Designing a minibinder against a terminase large subunit domain

A phenylalanine on one of the target's strands offers a binder an aromatic face, with nonpolar neighbors around it and an arginine nearby. The target is a terminase large subunit domain-containing protein from Gammaproteobacteria. Every structure and every verdict on binding here comes from computation, not experiment.

Target sequence: QANFLQMEKKFRAFVAGFGSGKTWVGCSSLCNKAWEFPKVPLGYFAPTYPQIRDIFFPTIEEVAFDWGLKTKVYETNKEVDIYYGRQYRTTIICRSMV

Starting binder, 87 residues: QRRSIRGDRFIRIFPDGSEAIKVVYDEKSKEFKVRVAPRSLLAKNGMTFEDAIREIARFLIELGGLYLMDVEPEDDRLSVRIRRIAQ

That phenylalanine is Phe45. The binder's second helix lies against it, while the binder's fifth strand pairs with the target's backbone from Phe11 to Val15. All mutations are in the binder, and each mutant is compared with the parent, the best design so far.

With valine 71 to glutamate, predicted affinity falls. Binder Val71 shares a backbone hydrogen bond with target Phe11 and rests against it, whereas the mutant cannot be placed reliably. A charge probably suits this nonpolar spot poorly. The parent stays.

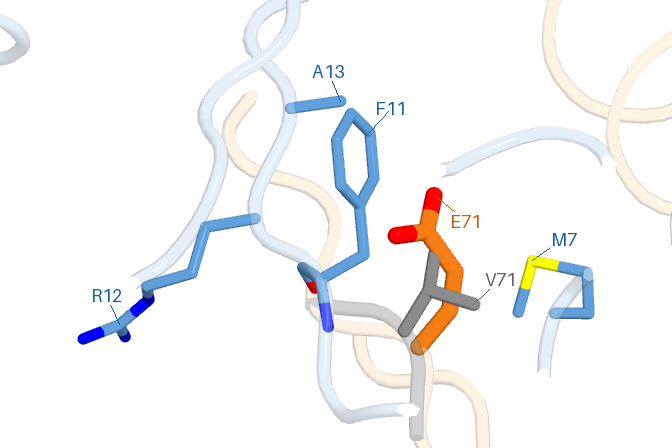
Valine 71 to glutamate near target Phe11, with the old side chain gray, the new one orange and target residues blue. Here and below, any dashes link polar atoms that lie close in one sampled model; the discussion ignores those that don't recur across predictions.

Combining phenylalanine 49 to arginine, valine 71 to alanine and glutamate 72 to tyrosine leaves predicted affinity about level. Binder residue 49 trades a faint contact with target Leu5 for a hydrogen bond to the backbone of target Met7. The alanine retains both links to target Phe11, and the tyrosine still meets target Lys10. Position 71 seems to accept a smaller nonpolar residue, at least in this company. None is kept.

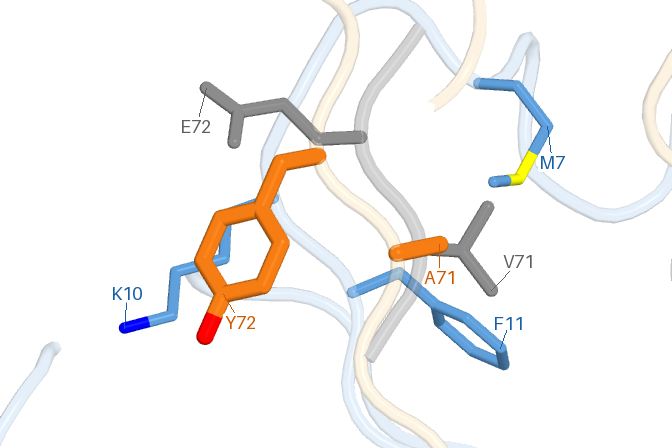
Valine 71 to alanine and glutamate 72 to tyrosine, with target Met7, Lys10 and Phe11.

Tyrosine 67 to phenylalanine with aspartate 70 to glutamate also makes little difference to predicted affinity. These conservative swaps preserve the backbone bond to target Val15 and the salt bridge to target Arg12, respectively. The parent stands.

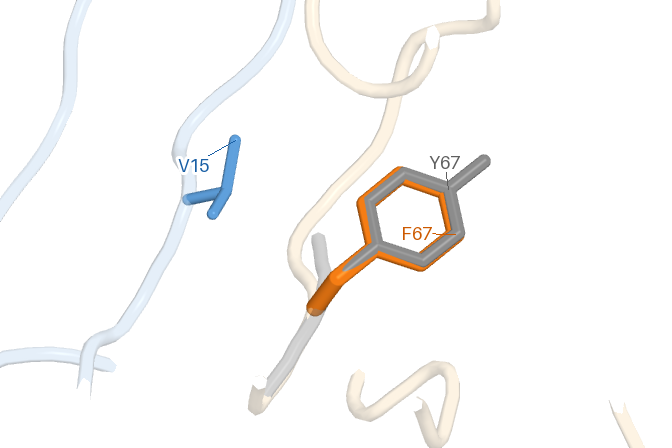
Tyrosine 67 to phenylalanine beside target Val15.

Alanine 57 to tryptophan lowers predicted affinity sharply. The binder's alanine sits against target Phe45, probably leaving no room for an indole ring, and the mutant has no trustworthy pose. It is discarded.

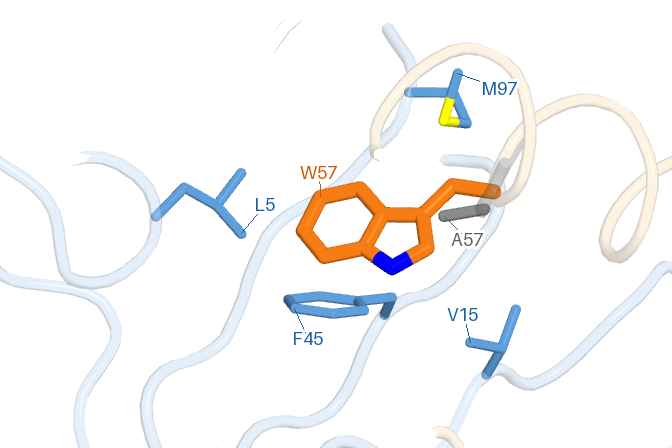
Alanine 57 to tryptophan, with target Val15, Phe45 and Met97.

With arginine 54 to methionine, predicted affinity rises. The binder's arginine lies close to target Arg95, positive beside positive. Methionine instead nestles against that residue and target Phe45, likely replacing repulsion with nonpolar contact. This mutant becomes the parent.

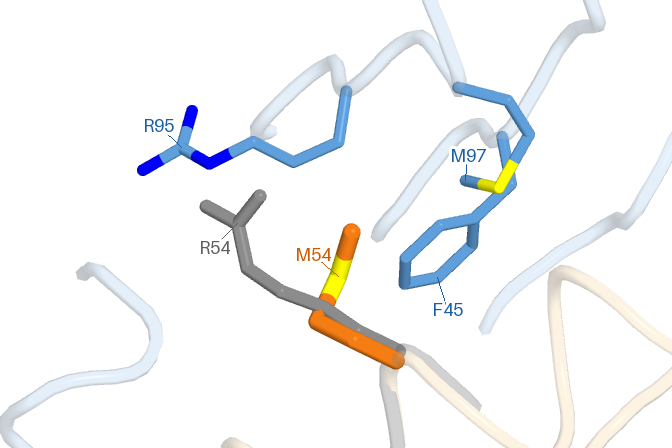
Arginine 54 to methionine, with target Phe45, Arg95 and Met97.

Alanine 57 to leucine, isoleucine 61 to leucine and leucine 66 to phenylalanine together bring a steep fall in predicted affinity. In the parent, position 57 touches target Phe45, position 61 reaches target Phe18, Pro47 and their neighbors, and position 66 meets target Ala16 and Val25. No dependable complex emerges. Crowding is plausible, but no single mutation can be blamed, and all are dropped.

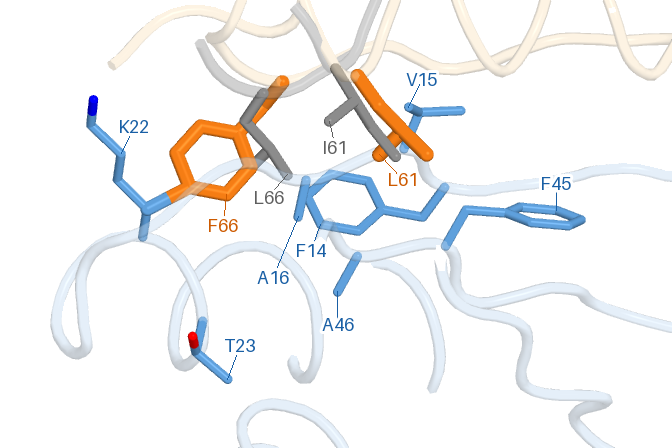
Isoleucine 61 to leucine and leucine 66 to phenylalanine, with target residues including Val15, Ala16 and Phe45.

For threonine 48 to serine, glutamate 50 to aspartate, isoleucine 61 to valine and proline 73 to glutamine, predicted affinity goes up. Binder residue 48 makes no lasting contact in either form. Residue 50, previously just touching target Leu5, now hydrogen-bonds to the backbone of target Phe4 and Leu5. The valine keeps all of isoleucine's partners except target Val15. Glutamine supplies the backbone NH that proline lacks and bonds with the backbone of target Lys9, plausibly extending the strand pairing. Binder Arg39 loses its salt bridge to target Glu8. All four are carried forward and share the credit.

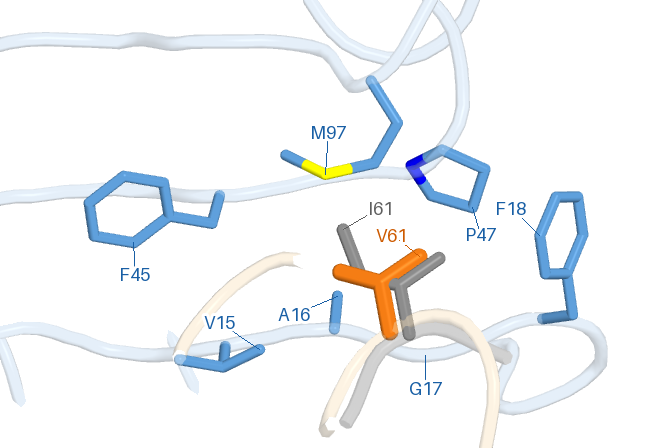
Isoleucine 61 to valine, with target residues including Phe18, Phe45, Pro47 and Met97.

Aspartate 8 to glutamate, glutamate 27 to proline and glutamine 87 to asparagine raise predicted affinity. None of these loop positions touches the target consistently, before or after, and binder Gln73 even loses a hydrogen bond to target Glu8. The contacts do not explain the gain. All three join the parent.

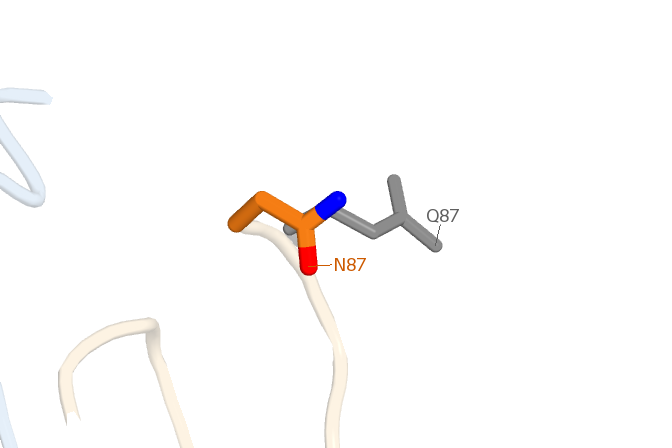
Glutamine 87 to asparagine, with no target residue close enough to draw.

Predicted affinity drops a long way with isoleucine 53 to methionine, leucine 66 to tryptophan and glutamine 73 to tryptophan. The methionine keeps target Phe11 but loses target Phe4 and Leu5. Both tryptophans add contacts, at 66 with target Thr23 and at 73 with target Lys10 and Phe11. Yet binder Val61 loses target Phe45 and Ala46, suggesting that the helix sits less well. The set is rejected.

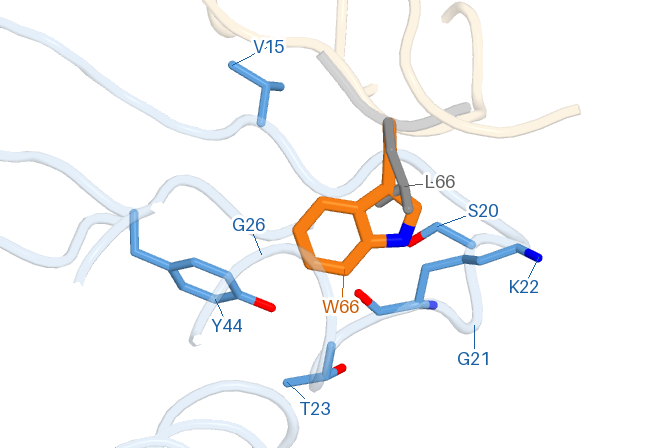
Leucine 66 to tryptophan, with target residues including Ser20, Lys22 and Thr23.

Alanine 57 to glycine, leucine 60 to aspartate, glutamate 72 to serine and isoleucine 85 to valine send predicted affinity far down. The original residues meet target Phe45, Val15, Lys10 and Phe14, respectively, and binder Glu72 also forms a salt bridge with target Arg12. The mutant's placement is uncertain. Glycine may weaken the helix and aspartate may bury a charge, but these effects cannot be separated. The parent remains.

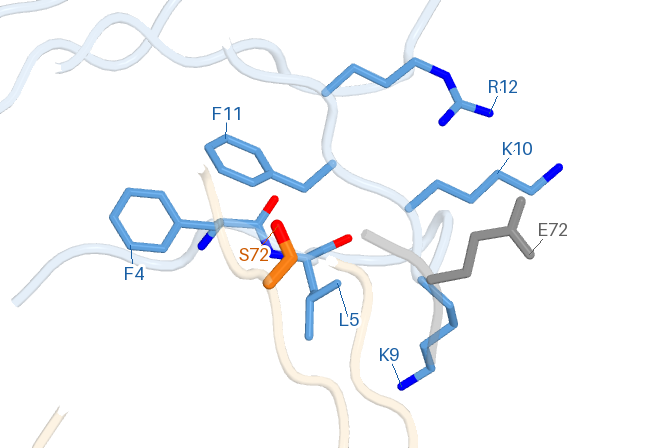
Glutamate 72 to serine, laid onto the parent's pose, with target residues including Lys10 and Arg12.

After glutamine 73 to isoleucine, predicted affinity falls. The backbone bond to target Lys9 survives, but side-chain contact moves from that lysine to target Leu5. That bond alone evidently does not settle the outcome, and this edge may prefer a polar side chain. Glutamine stays.

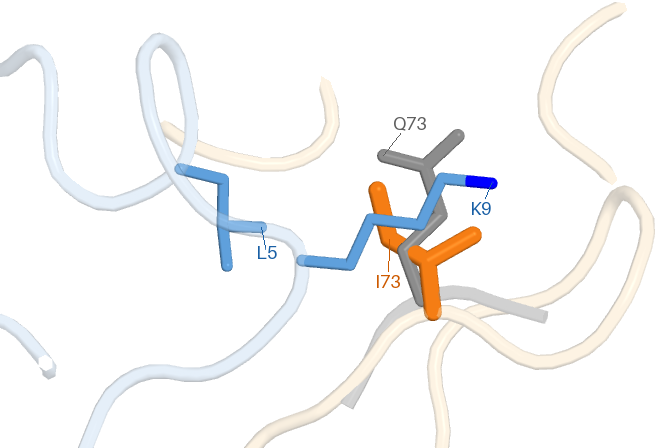
Glutamine 73 to isoleucine, with target Leu5 and Lys9.

Arginine 12 to glutamate with glutamate 62 to methionine lifts predicted affinity. Binder position 12 makes no regular contact either way. At 62, glutamate only grazes target Phe18, while methionine settles against it. Covering an aromatic residue with a flexible nonpolar chain is a plausible benefit, though neither mutation is tested alone. Both enter the parent.

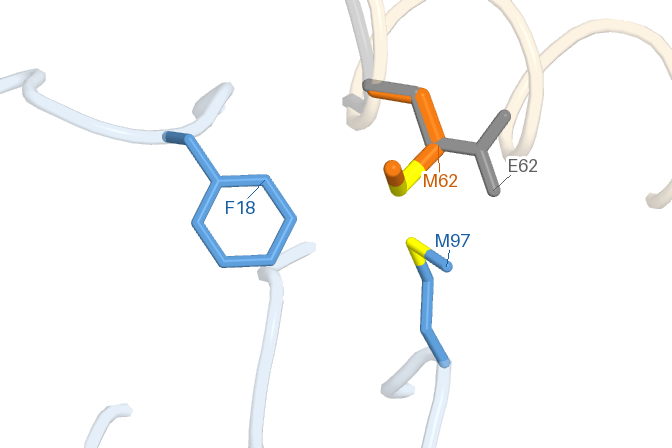
Glutamate 62 to methionine, with target Phe18 and Met97.

Aspartate 70 to alanine leaves predicted affinity essentially unchanged. The salt bridge to target Arg12 gives way to simple contact. This charge appears dispensable, perhaps because the parent's Glu72 also pairs with that arginine. The mutation is not adopted.

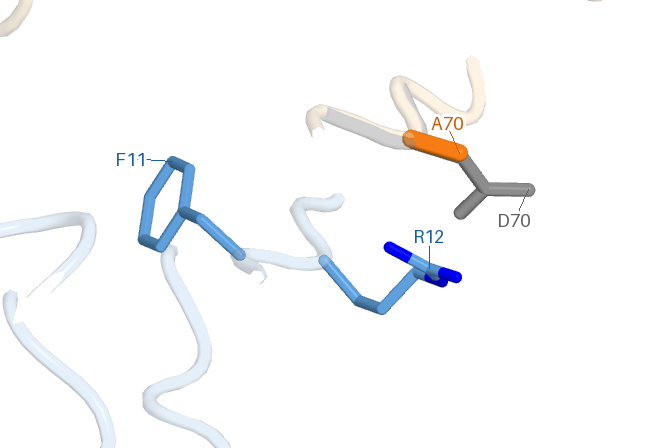
Aspartate 70 to alanine, with target Phe11 and Arg12.

Methionine 69 to tryptophan causes a large fall in predicted affinity. Tryptophan preserves the links to target Ala13 and Val15 and adds target Phe45, but binder Phe49 and Leu78 both lose target Leu5. The big ring may disturb the fit elsewhere, so an added contact need not help. Methionine is retained.

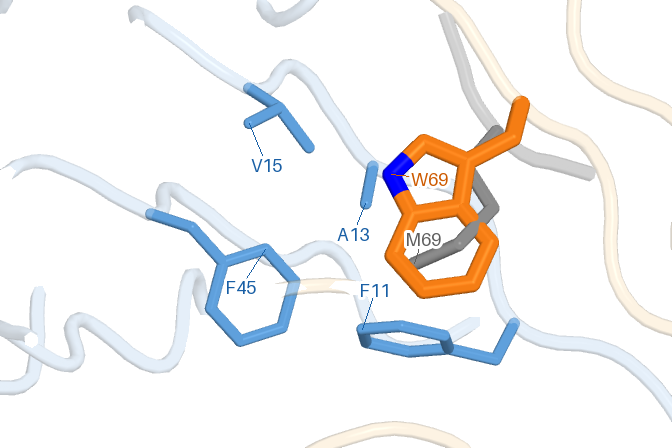
Methionine 69 to tryptophan, with target Ala13, Val15 and Phe45.

With alanine 57 to aspartate and methionine 62 to phenylalanine, predicted affinity plunges. The parent's residues touch target Phe45 and Phe18, respectively, while the mutant yields no credible arrangement. A carboxylate against Phe45 is a likely problem, although the new ring may contribute. Neither is kept.

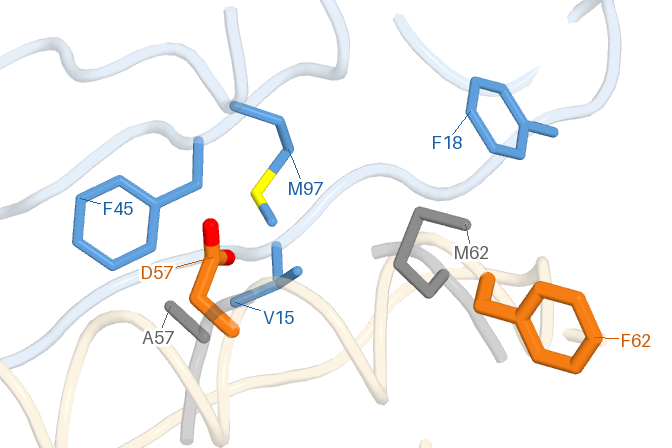
Alanine 57 to aspartate and methionine 62 to phenylalanine, with target Phe18 and Phe45.

Isoleucine 53 to phenylalanine cuts predicted affinity heavily. The ring gives up target Phe4 and reaches target Ala13 and Phe45. Meanwhile, binder Ala57 loses target Phe45 and binder Met54 loses target Arg95, as if the ring displaces its helix neighbors. Isoleucine stays.

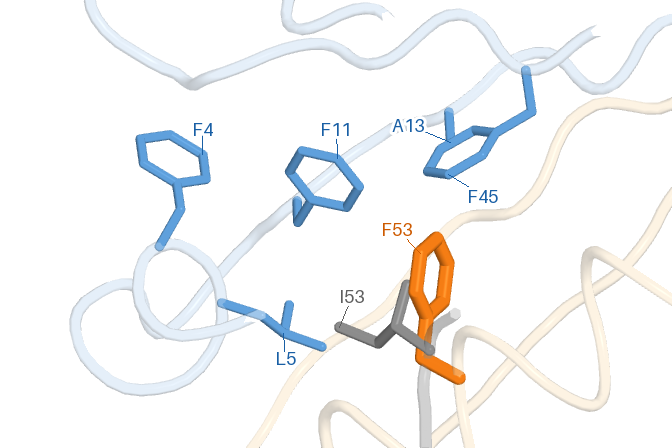
Isoleucine 53 to phenylalanine, with target Phe4, Phe11, Ala13 and Phe45.

Valine 61 to alanine with leucine 68 to isoleucine produces a deep fall in predicted affinity. Alanine keeps the backbone bond to target Phe18, but of valine's broad packing only target Met97 remains. Binder residue 68 exchanges faint contacts for one with target Arg12. An underfilled pocket at 61 is a reasonable inference, though the mutations arrive together. Both are dropped.

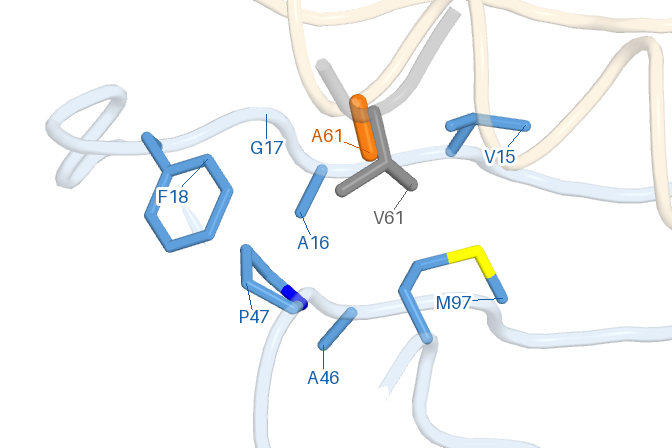
Valine 61 to alanine, with target residues including Phe18, Pro47 and Met97.

The best design overall is the parent formed when arginine 12 to glutamate and glutamate 62 to methionine join the earlier gains. Its modelled interface is confident, and its predicted affinity is far above the starting binder's.

Final sequence: QRRSIRGERFIEIFPDGSEAIKVVYDPKSKEFKVRVAPRSLLAKNGMSFDDAIMEIARFLVMLGGLYLMDVEQEDDRLSVRIRRIAN

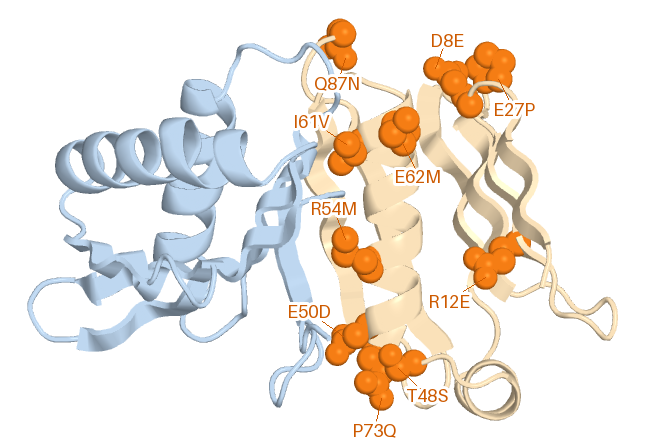
The whole final complex, with the target pale blue, the binder pale orange and side chains that differ from the start as orange spheres.

For this target, the predictions favor a paired strand beside a closely fitted nonpolar helix. Binder residues 65, 67, 69, 71 and 73 make backbone bonds to target Gly17, Val15, Ala13, Phe11 and Lys9. Along that strand, the favored side chains are flexible methionine at 69, a small nonpolar residue at 71 and glutamine at 73, while the charge at 70 seems optional.

On the binder's helix, the predictions favor isoleucine at 53 against target Phe4, Leu5 and Phe11, methionine at 54 beside target Arg95, and alanine at 57 against target Phe45. Supported only in combinations are aspartate at 50 for the target's N-terminal backbone, and valine at 61 and methionine at 62 by target Phe18. The predictions argue against large rings at binder positions 53, 57 and 69, positive charge facing target Arg95, negative charge against target Phe11, and probably shrinking binder position 61 to alanine.